# Antibody replacements against an archaeal DUF1805 domain-containing protein

The target is a DUF1805 domain-containing protein from Archaea.

Target sequence: MKTQTISLEKGKVTGYCIDLGKAPLLIIQAKKGYVMCGYLNMNAANKIGDIAGKVTGVKTFDEMLNAGVVEVSENAKLTGLTQGMNVKDFLNVLL

Starting antibody Fv, numbered sequentially along each chain: VH: EVQLVQSGAEVKKPGESLKISCKGSGYTFTNLVIGWVRQMPGKGLEWMGIISVADSFSRYSPSFQGQVTISADKSITTAYLQWSSLKASDTAMYYCARRPPYNVFGGHDLWGQGTLVTVSS VL: DIVMTQTPLSSPVTLGQPASISCRSSQSLLSSNGANYLSWLQQRPGQPPRLLIYEASNRLSGVPDRFSGSGAGTDFTLKISRVEAEDVGVYYCMQSRSWPFTFGGGTKVEIK

Folding the sequences together gives this model.
């Protein structure tokens, strides 16, 4: 498992990467929530009550940080986070 | 100046329908999140529900689930609170409040002026 | 639902003297990130509520520094260091840790 501290404008987040062979499992975690890759299930995040965004089609932390969020958890919606936000902006709200 | 402006006071009879509004003005955000709060005469505050105006996703407090409808119109940055059949016990002051855009977990930093609803036979 | 209990119900104070309001939650408001999701609101007579303190101790911009919040977990305190006439009203604590959000019962501050 690869771990990376990433500096954003309003603080630091932690990236986690597991190479699964064909595509990596990627998560970037902020203090108050996270962004996940397409391997992870938004329905599960909603059942737990997580504040989460999901992106697809990314293979690196840099790609993830520059991607647009394609799914947003219910609790994330109630914080004002929306589909289409850039991941950096999404994570900065959660610091 | 950013404001939440609520519709005017209402005097109704039991069984009538009602829809009241909360409009964000002076906004440059599209991400308004509005909660509705009831204050019965001489009583404290109660959360009724909350809605994301951008996508109309909403949640209700359990005691209000099925009792009211919360909705939104994104095109005019407005949230609504609606009863299909009012009861005398719905007599109260109703406030809307937004979540702060700079602190998503910090409470509700902007409140509407209130809408007094009086339901009497 | 998380139950919020405020004490006292009424706090008559002499002008210029301190006031202290307590709020206890039935569950911890501390998140895994170290923040306490507790807010303090002021409602002056005939007015809508106004946010004073968020995350237990952070004063909203424009709120006088005589207001301070403290506490963690299940026990929280709002203090007014020197009560002024404009501070008359009802004060509520509110948790935003989990839906549904809930208020305390309120504390009336009045000048005696």
């Amino acid at each position: 498992m690869k771990t990376q501290t990433i500096s954003l404008e309003k603080g630091k987040v932690t990236g986690y990467c597991i190479d699964l062979g064909k595509a990596p499992l990627l998560i970037i975690q902020a203090k108050k929530g996270y962004v996940m890759c397409g391997y992870l299930n938004m329905n599960a995040a909603n059942k737990i009550g997580d504040i989460a965004g999901k992106v697809t089609g990314v293979k690196t932390f840099d790609e993830m940080l520059n991607a647009g969020v394609v799914e947003v958890s219910e609790n994330a919606k109630l914080t004002g986070l929306t589909q289409g936000m850039n991941v950096k902006d999404f994570l900065n709200v959660l610091l | 100046e950013v404001q939440l402006v609520q519709s005017g006071a209402e005097v109704k009879k039991p069984g009538e329908s009602l829809k009241i509004s909360c409009k964000g003005s002076g906004y440059t955000f599209t991400n308004l999140v509005i909660g509705w709060v009831r204050q019965m005469p001489g009583k404290g505050l109660e959360w009724m529900g909350i809605i994301s105006v951008a996508d109309s996703f909403s949640r209700y407090s359990p005691s209000f689930q099925g009792q009211v409808t919360i909705s939104a119109d994104k095109s005019i940055t407005t949230a609504y609170l609606q009863w299909s059949s009012l009861k005398a016990s719905d007599t109260a002051m109703y406030y809307c409040a937004r979540r702060p855009p700079y602190n998503v977990f910090g409470g509700h930093d902007l409140w509407g002026q209130g809408t007094l609803v009086t339901v009497s036979s | 639902d998380i139950v919020m209990t405020q004490t006292p119900l009424s706090s008559p104070v002499t002008l210029g003297q301190p006031a202290s309001i307590s709020c206890r939650s039935s569950q911890s408001l501390l998140s895994s990130n170290g923040a306490n999701y507790l807010s303090w609101l002021q409602q002056r007579p005939g007015q809508p509520p106004r946010l004073l303190i968020y995350e237990a101790s952070n004063r909203l911009s424009g709120v006088p520094d005589r207001f301070s919040g403290s506490g963690a977990g299940t026990d929280f305190t709002l203090k007014i260091s020197r009560v002024e006439a404009e501070d008359v009203g009802v004060y509520y604590c509110m948790q935003s840790r989990s839906w549904p959000f809930t208020f305390g019962g309120g504390t009336k501050v009045e000048i005696k």

Every structure and binding outcome described here comes from computation rather than experiment.

## Step 1: heavy-chain S52W

Heavy-chain S52W is predicted to weaken binding greatly. The original serine, in CDR-H2, only grazes target K77 and L78, and the tryptophan variant cannot be placed reliably on the target. The bulky ring may lack room beside this helix.

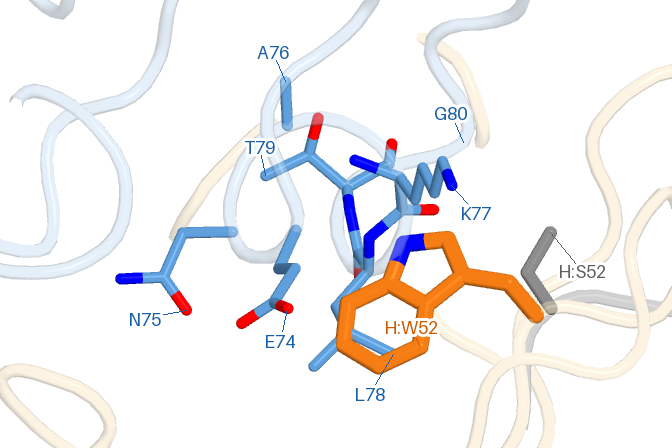
Heavy-chain S52W overlaid on the parent pose near target K77 and L78, with the old side chain gray, the new one orange and target residues blue. Dashes in these pictures mark polar contacts in a single prediction; the description keeps to bonds found in a majority of the models.

## Step 2: heavy-chain S52E

Heavy-chain S52E also underperforms severely in silico. Although glutamate could in principle pair with target K77, no dependable complex emerges, suggesting that size matters more here than complementary charge.

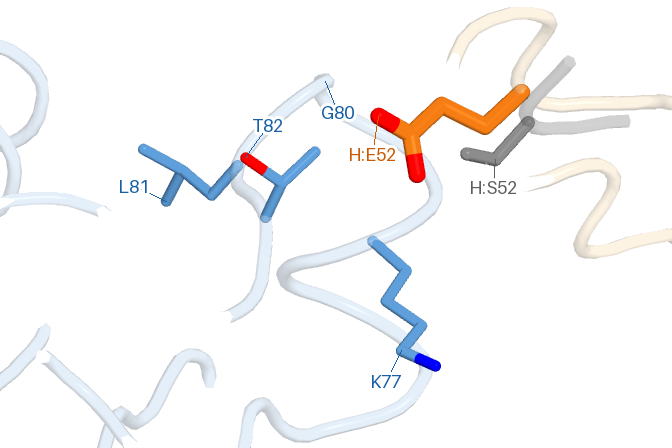
Heavy-chain S52E beside target K77, G80, L81 and T82.

## Step 3: heavy-chain N31Q + S52L

With heavy-chain N31Q + S52L, the antibody is predicted to bind more weakly. In the parent sequence, N31 of CDR-H1 hydrogen-bonds to the backbone of target G80; the variant's placement is uncertain. Either a longer amide or crowding at position 52 could be responsible.

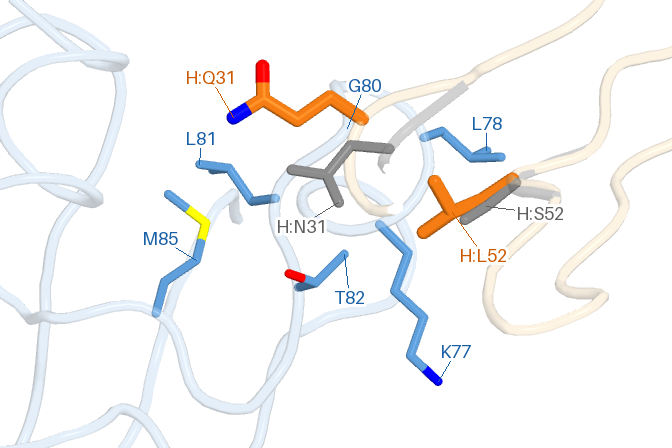
Heavy-chain N31Q + S52L overlaid on the parent pose near target K77, L78 and G80.

## Step 4: light-chain N33D

Light-chain N33D is predicted to strengthen binding and enters the parent sequence. The CDR-L1 asparagine rests against target K31, whereas aspartate reaches both K31 and K32. A negative charge, added with little change in shape, plausibly suits these lysines.

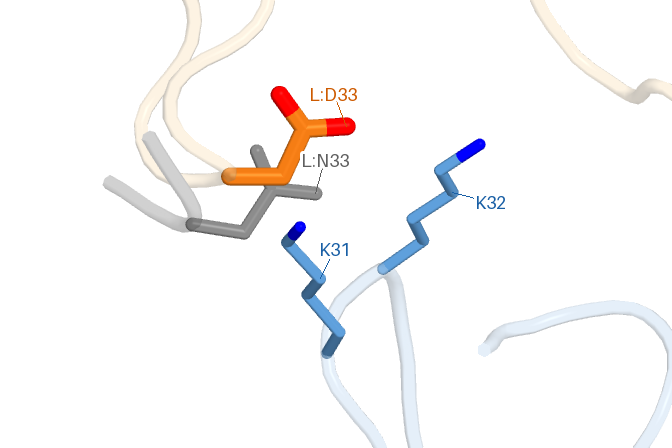
Light-chain N33D beside target K31 and K32.

## Step 5: heavy-chain F57K

Much weaker binding is predicted for heavy-chain F57K. The CDR-H2 phenylalanine lies across target E74, K77 and L78, while the lysine variant finds no convincing orientation. It probably sacrifices hydrophobic cover and brings like charge close to target K77.

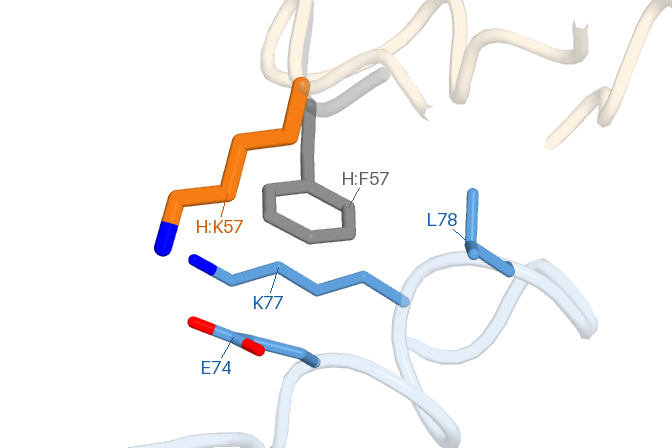
Heavy-chain F57K overlaid on the parent pose near target E74, K77 and L78.

## Step 6: heavy-chain R99G + light-chain A35D + S98Q

Heavy-chain R99G with light-chain A35D + S98Q leaves predicted binding about level and is not retained. Unlike alanine, light-chain D35 in CDR-L1 engages target K31 and K32, forming salt bridges. Meanwhile, glycine removes the hydrogen bond from R99 in CDR-H3 to the backbone of target L78, so gain and loss may cancel. Light-chain position 98 makes no lasting contact in either form.

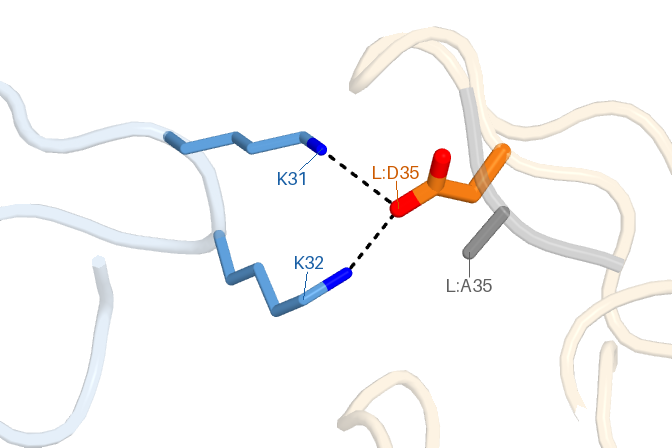
Light-chain A35D beside target K31 and K32.

## Step 7: heavy-chain N103G + light-chain A35D

Heavy-chain N103G + light-chain A35D outperforms the parent sequence in silico, and both replacements are kept. D35 again bridges target K31 and K32. In CDR-H3, position 103 trades a glancing contact with target K32 for equally faint ones with T79 and V93. Heavy-chain F105 also gains target T79 and L94, and heavy-chain N31 gains target T82. Charge pairing and a more flexible loop may both contribute.

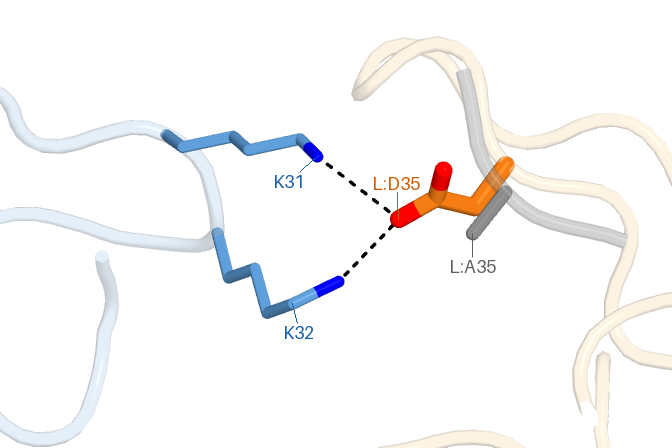
Light-chain A35D with the target lysines K31 and K32.

## Step 8: heavy-chain S52D + R59S

Heavy-chain S52D + R59S is predicted to bind far more weakly. R59 in CDR-H2 forms a salt bridge with target E74, hydrogen-bonds to N75 and leans on L78. Serine is probably too short for these roles, but the variant has no reliable pose, and aspartate at position 52 may share the blame.

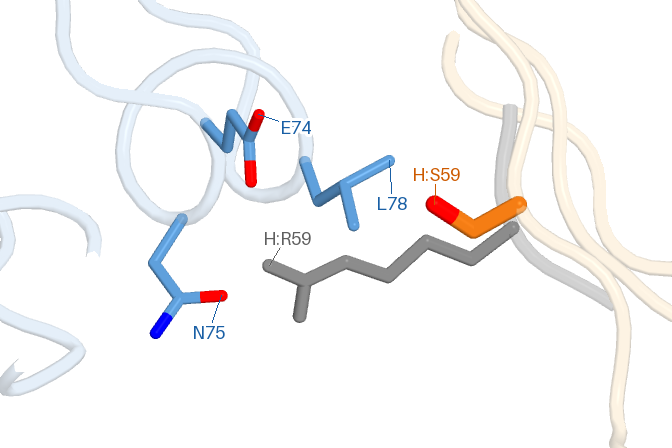
Heavy-chain R59S overlaid on the parent pose near target E74, N75 and L78.

## Step 9: light-chain S98Q

Alone, light-chain S98Q leaves predicted binding essentially unchanged and is set aside. Neither side chain at this CDR-L3 position consistently meets the target.

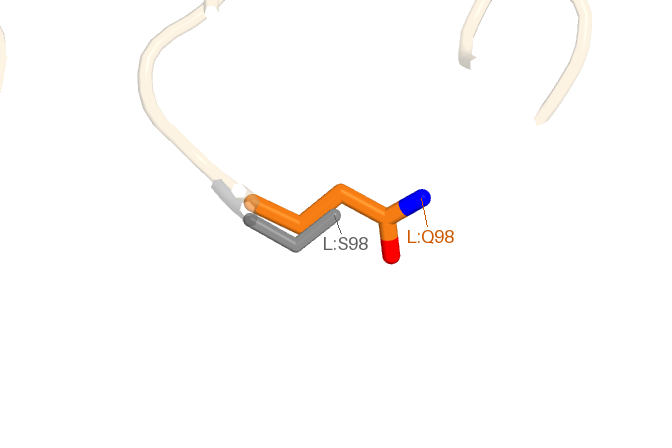
Light-chain S98Q, with no target residue near enough to draw.

## Step 10: heavy-chain N31P + R99N + F105V

Heavy-chain N31P + R99N + F105V underperforms in silico. P31 and N99 lose the hydrogen bonds to the target backbone at G80 and L78, respectively. In CDR-H3, F105 spans target K32, I51, T79 and L94, whereas valine covers L78 and T79. Light-chain Y37 also loses its hydrogen bond to target K32. New contacts, from heavy-chain Y102 to target T79 and G80 and from light-chain E55 to target K32, apparently fail to compensate.

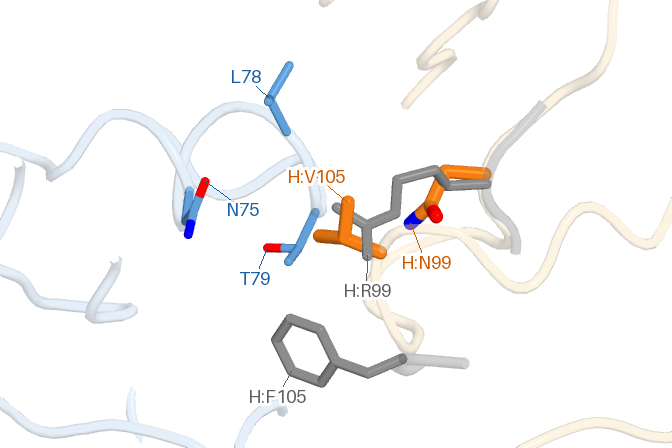
Heavy-chain R99N + F105V near target N75, L78 and T79, with the parent overlaid on the new pose.

## Step 11: heavy-chain R99L + Y102G

Heavy-chain R99L + Y102G is predicted to weaken binding. Leucine cannot reproduce arginine's hydrogen bond to target L78, and glycine gives up tyrosine's marginal contacts with target K10 and V93. Heavy-chain F105 also withdraws from target K32 and L94, suggesting a shift in CDR-H3.

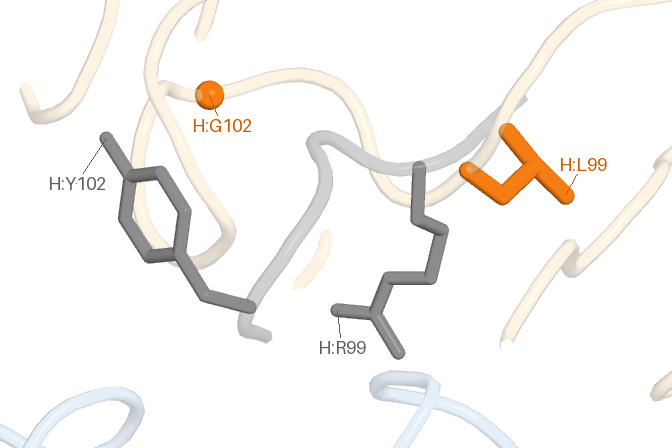
Heavy-chain R99L + Y102G, with the parent overlaid on the new pose and no target residue near enough to draw.

## Step 12: heavy-chain F57L + Y102N + H108Y

Tighter binding is predicted for heavy-chain F57L + Y102N + H108Y, which becomes the parent sequence. Leucine preserves phenylalanine's contacts with target E74, K77 and L78, so an aromatic ring seems unnecessary. Neither N102 nor Y108 in CDR-H3 steadily touches the target. Elsewhere, light-chain W99 gains a hydrogen bond to target N75 and contact with L78, while light-chain E55 pairs with target K32. The benefit may be indirect and cannot be assigned to one replacement.

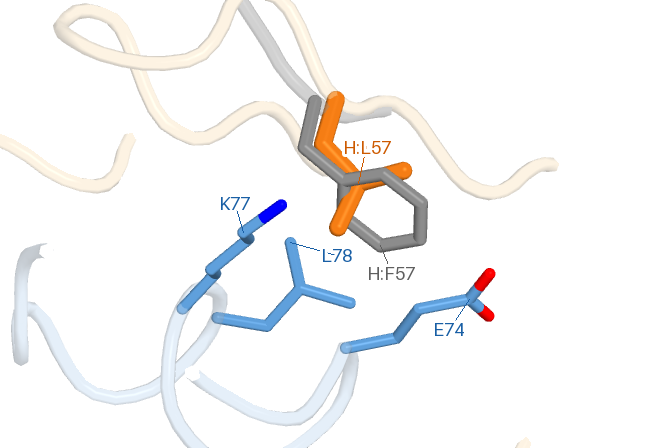
Heavy-chain F57L beside target E74, K77 and L78.

## Step 13: heavy-chain F29S + R99L + light-chain L29V

Heavy-chain F29S + R99L with light-chain L29V underperforms heavily in silico. The hydrogen bond from heavy-chain R99 to target L78 disappears. Neither position 29 has a stable target contact before or after, although smaller side chains there might loosen the loops.

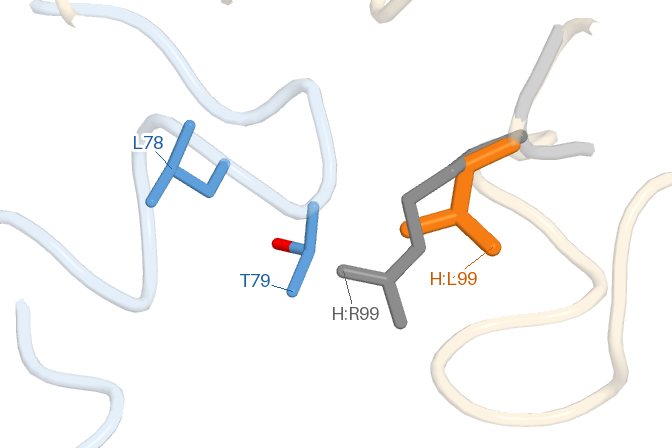
Heavy-chain R99L beside target L78 and T79.

## Step 14: heavy-chain V33I + P101A + light-chain D33S

Heavy-chain V33I + P101A with light-chain D33S is predicted to weaken binding sharply. Isoleucine in CDR-H1 retains target L78 and adds G80, which heavy-chain N31 stops packing against; A101 in CDR-H3 newly skims target T79 and G80. Target K32 loses both its salt bridge to light-chain D33 and its hydrogen bond to light-chain Y37. That loss is a plausible cause, though not an isolated one.

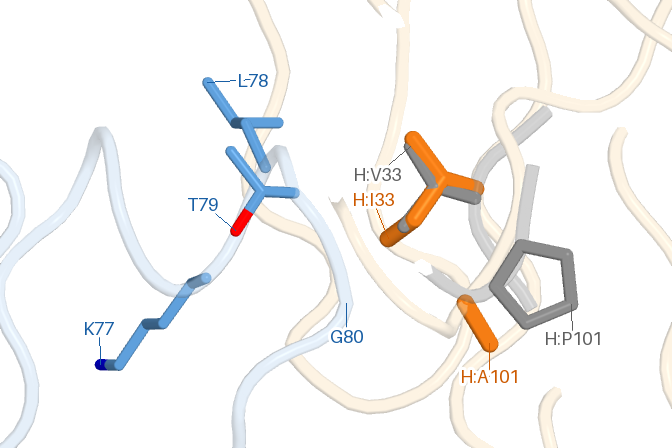
Heavy-chain V33I + P101A near target L78, T79 and G80.

## Step 15: heavy-chain R99L + light-chain S98Q

Heavy-chain R99L + light-chain S98Q is predicted to bind much more weakly. Leucine merely brushes target L78, where arginine donated a hydrogen bond, and Q98 remains unengaged. Because S98Q alone was neutral earlier, R99L is the likelier cause in this background.

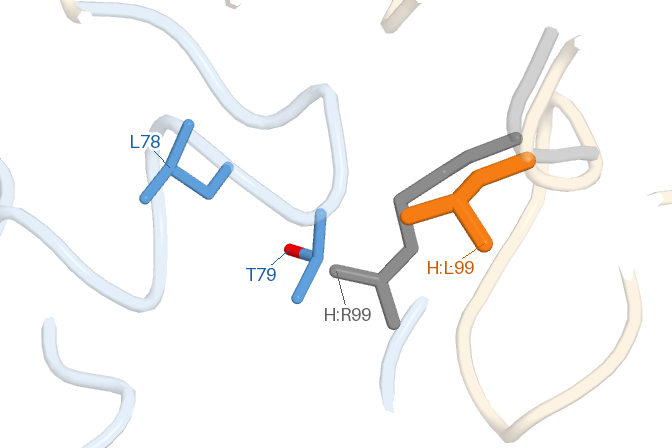
Heavy-chain R99L with target L78 and T79.

## Step 16: heavy-chain A54V + R99L + P100M

Heavy-chain A54V + R99L + P100M is predicted to bind more tightly, and all three are carried forward. L99 still lacks the bond to target L78, M100 loses proline's faint contact with target T79, and position 54 in CDR-H2 stays marginal to target T82. Heavy-chain F105, however, now lies against target N75 and L78, while heavy-chain R59 releases N75. Removing proline may let CDR-H3 repack and offset the missing arginine, but no variant tests this separately.

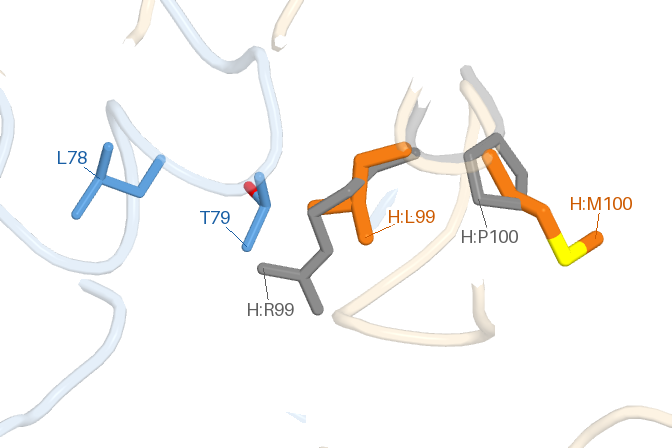
Heavy-chain R99L + P100M near target L78 and T79.

## Step 17: heavy-chain V33D + I51F + D55Y

Far weaker binding is predicted for heavy-chain V33D + I51F + D55Y. In the parent sequence, V33 touches target L78, I51 grazes it, and D55 lies against target K77. The variant yields no trustworthy complex. Charge beside the target leucine, added bulk in CDR-H2 and loss of an acid near the lysine could each contribute.

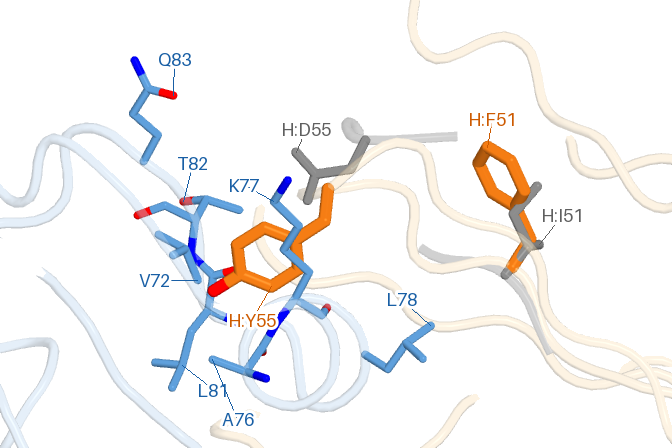
Heavy-chain I51F + D55Y overlaid on the parent pose near target K77, L78 and T82.

## The resulting design

The best design comes from step 16 and far outperforms the starting antibody in silico, with a confidently modelled interface. It carries heavy-chain A54V + F57L + R99L + P100M + Y102N + N103G + H108Y and light-chain N33D + A35D.

Final sequence: VH: EVQLVQSGAEVKKPGESLKISCKGSGYTFTNLVIGWVRQMPGKGLEWMGIISVVDSLSRYSPSFQGQVTISADKSITTAYLQWSSLKASDTAMYYCARLMPNGVFGGYDLWGQGTLVTVSS VL: DIVMTQTPLSSPVTLGQPASISCRSSQSLLSSDGDNYLSWLQQRPGQPPRLLIYEASNRLSGVPDRFSGSGAGTDFTLKISRVEAEDVGVYYCMQSRSWPFTFGGGTKVEIK

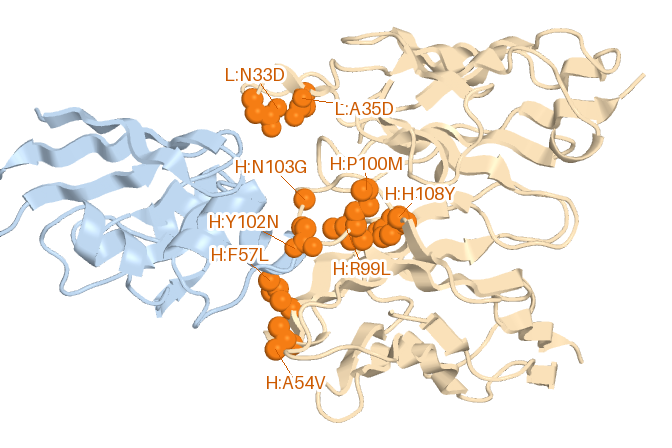
The final complex, with the target pale blue, the antibody pale orange and side chains that differ from the start as orange spheres.

## What the predictions favor

Around target K31 and K32, the predictions favor acidic side chains at light-chain positions 33, 35 and 55, supported by a hydrogen bond from light-chain Y37. Around target L78, they favor hydrophobic cover from heavy-chain V33, L57 and F105 and light-chain W99. Heavy-chain R59 pairs with target E74, while heavy-chain N31, D55 and V104 extend the contact to target G80, K77 and T79, respectively.

They disfavor larger or charged replacements for heavy-chain S52 and lysine at heavy-chain position 57. Combinations that remove heavy-chain R59 or light-chain D33, or put an acid at heavy-chain position 33, also fare poorly. Heavy-chain R99 appears worth keeping unless its surroundings compensate: leucine there accompanies a predicted gain only together with heavy-chain A54V + P100M.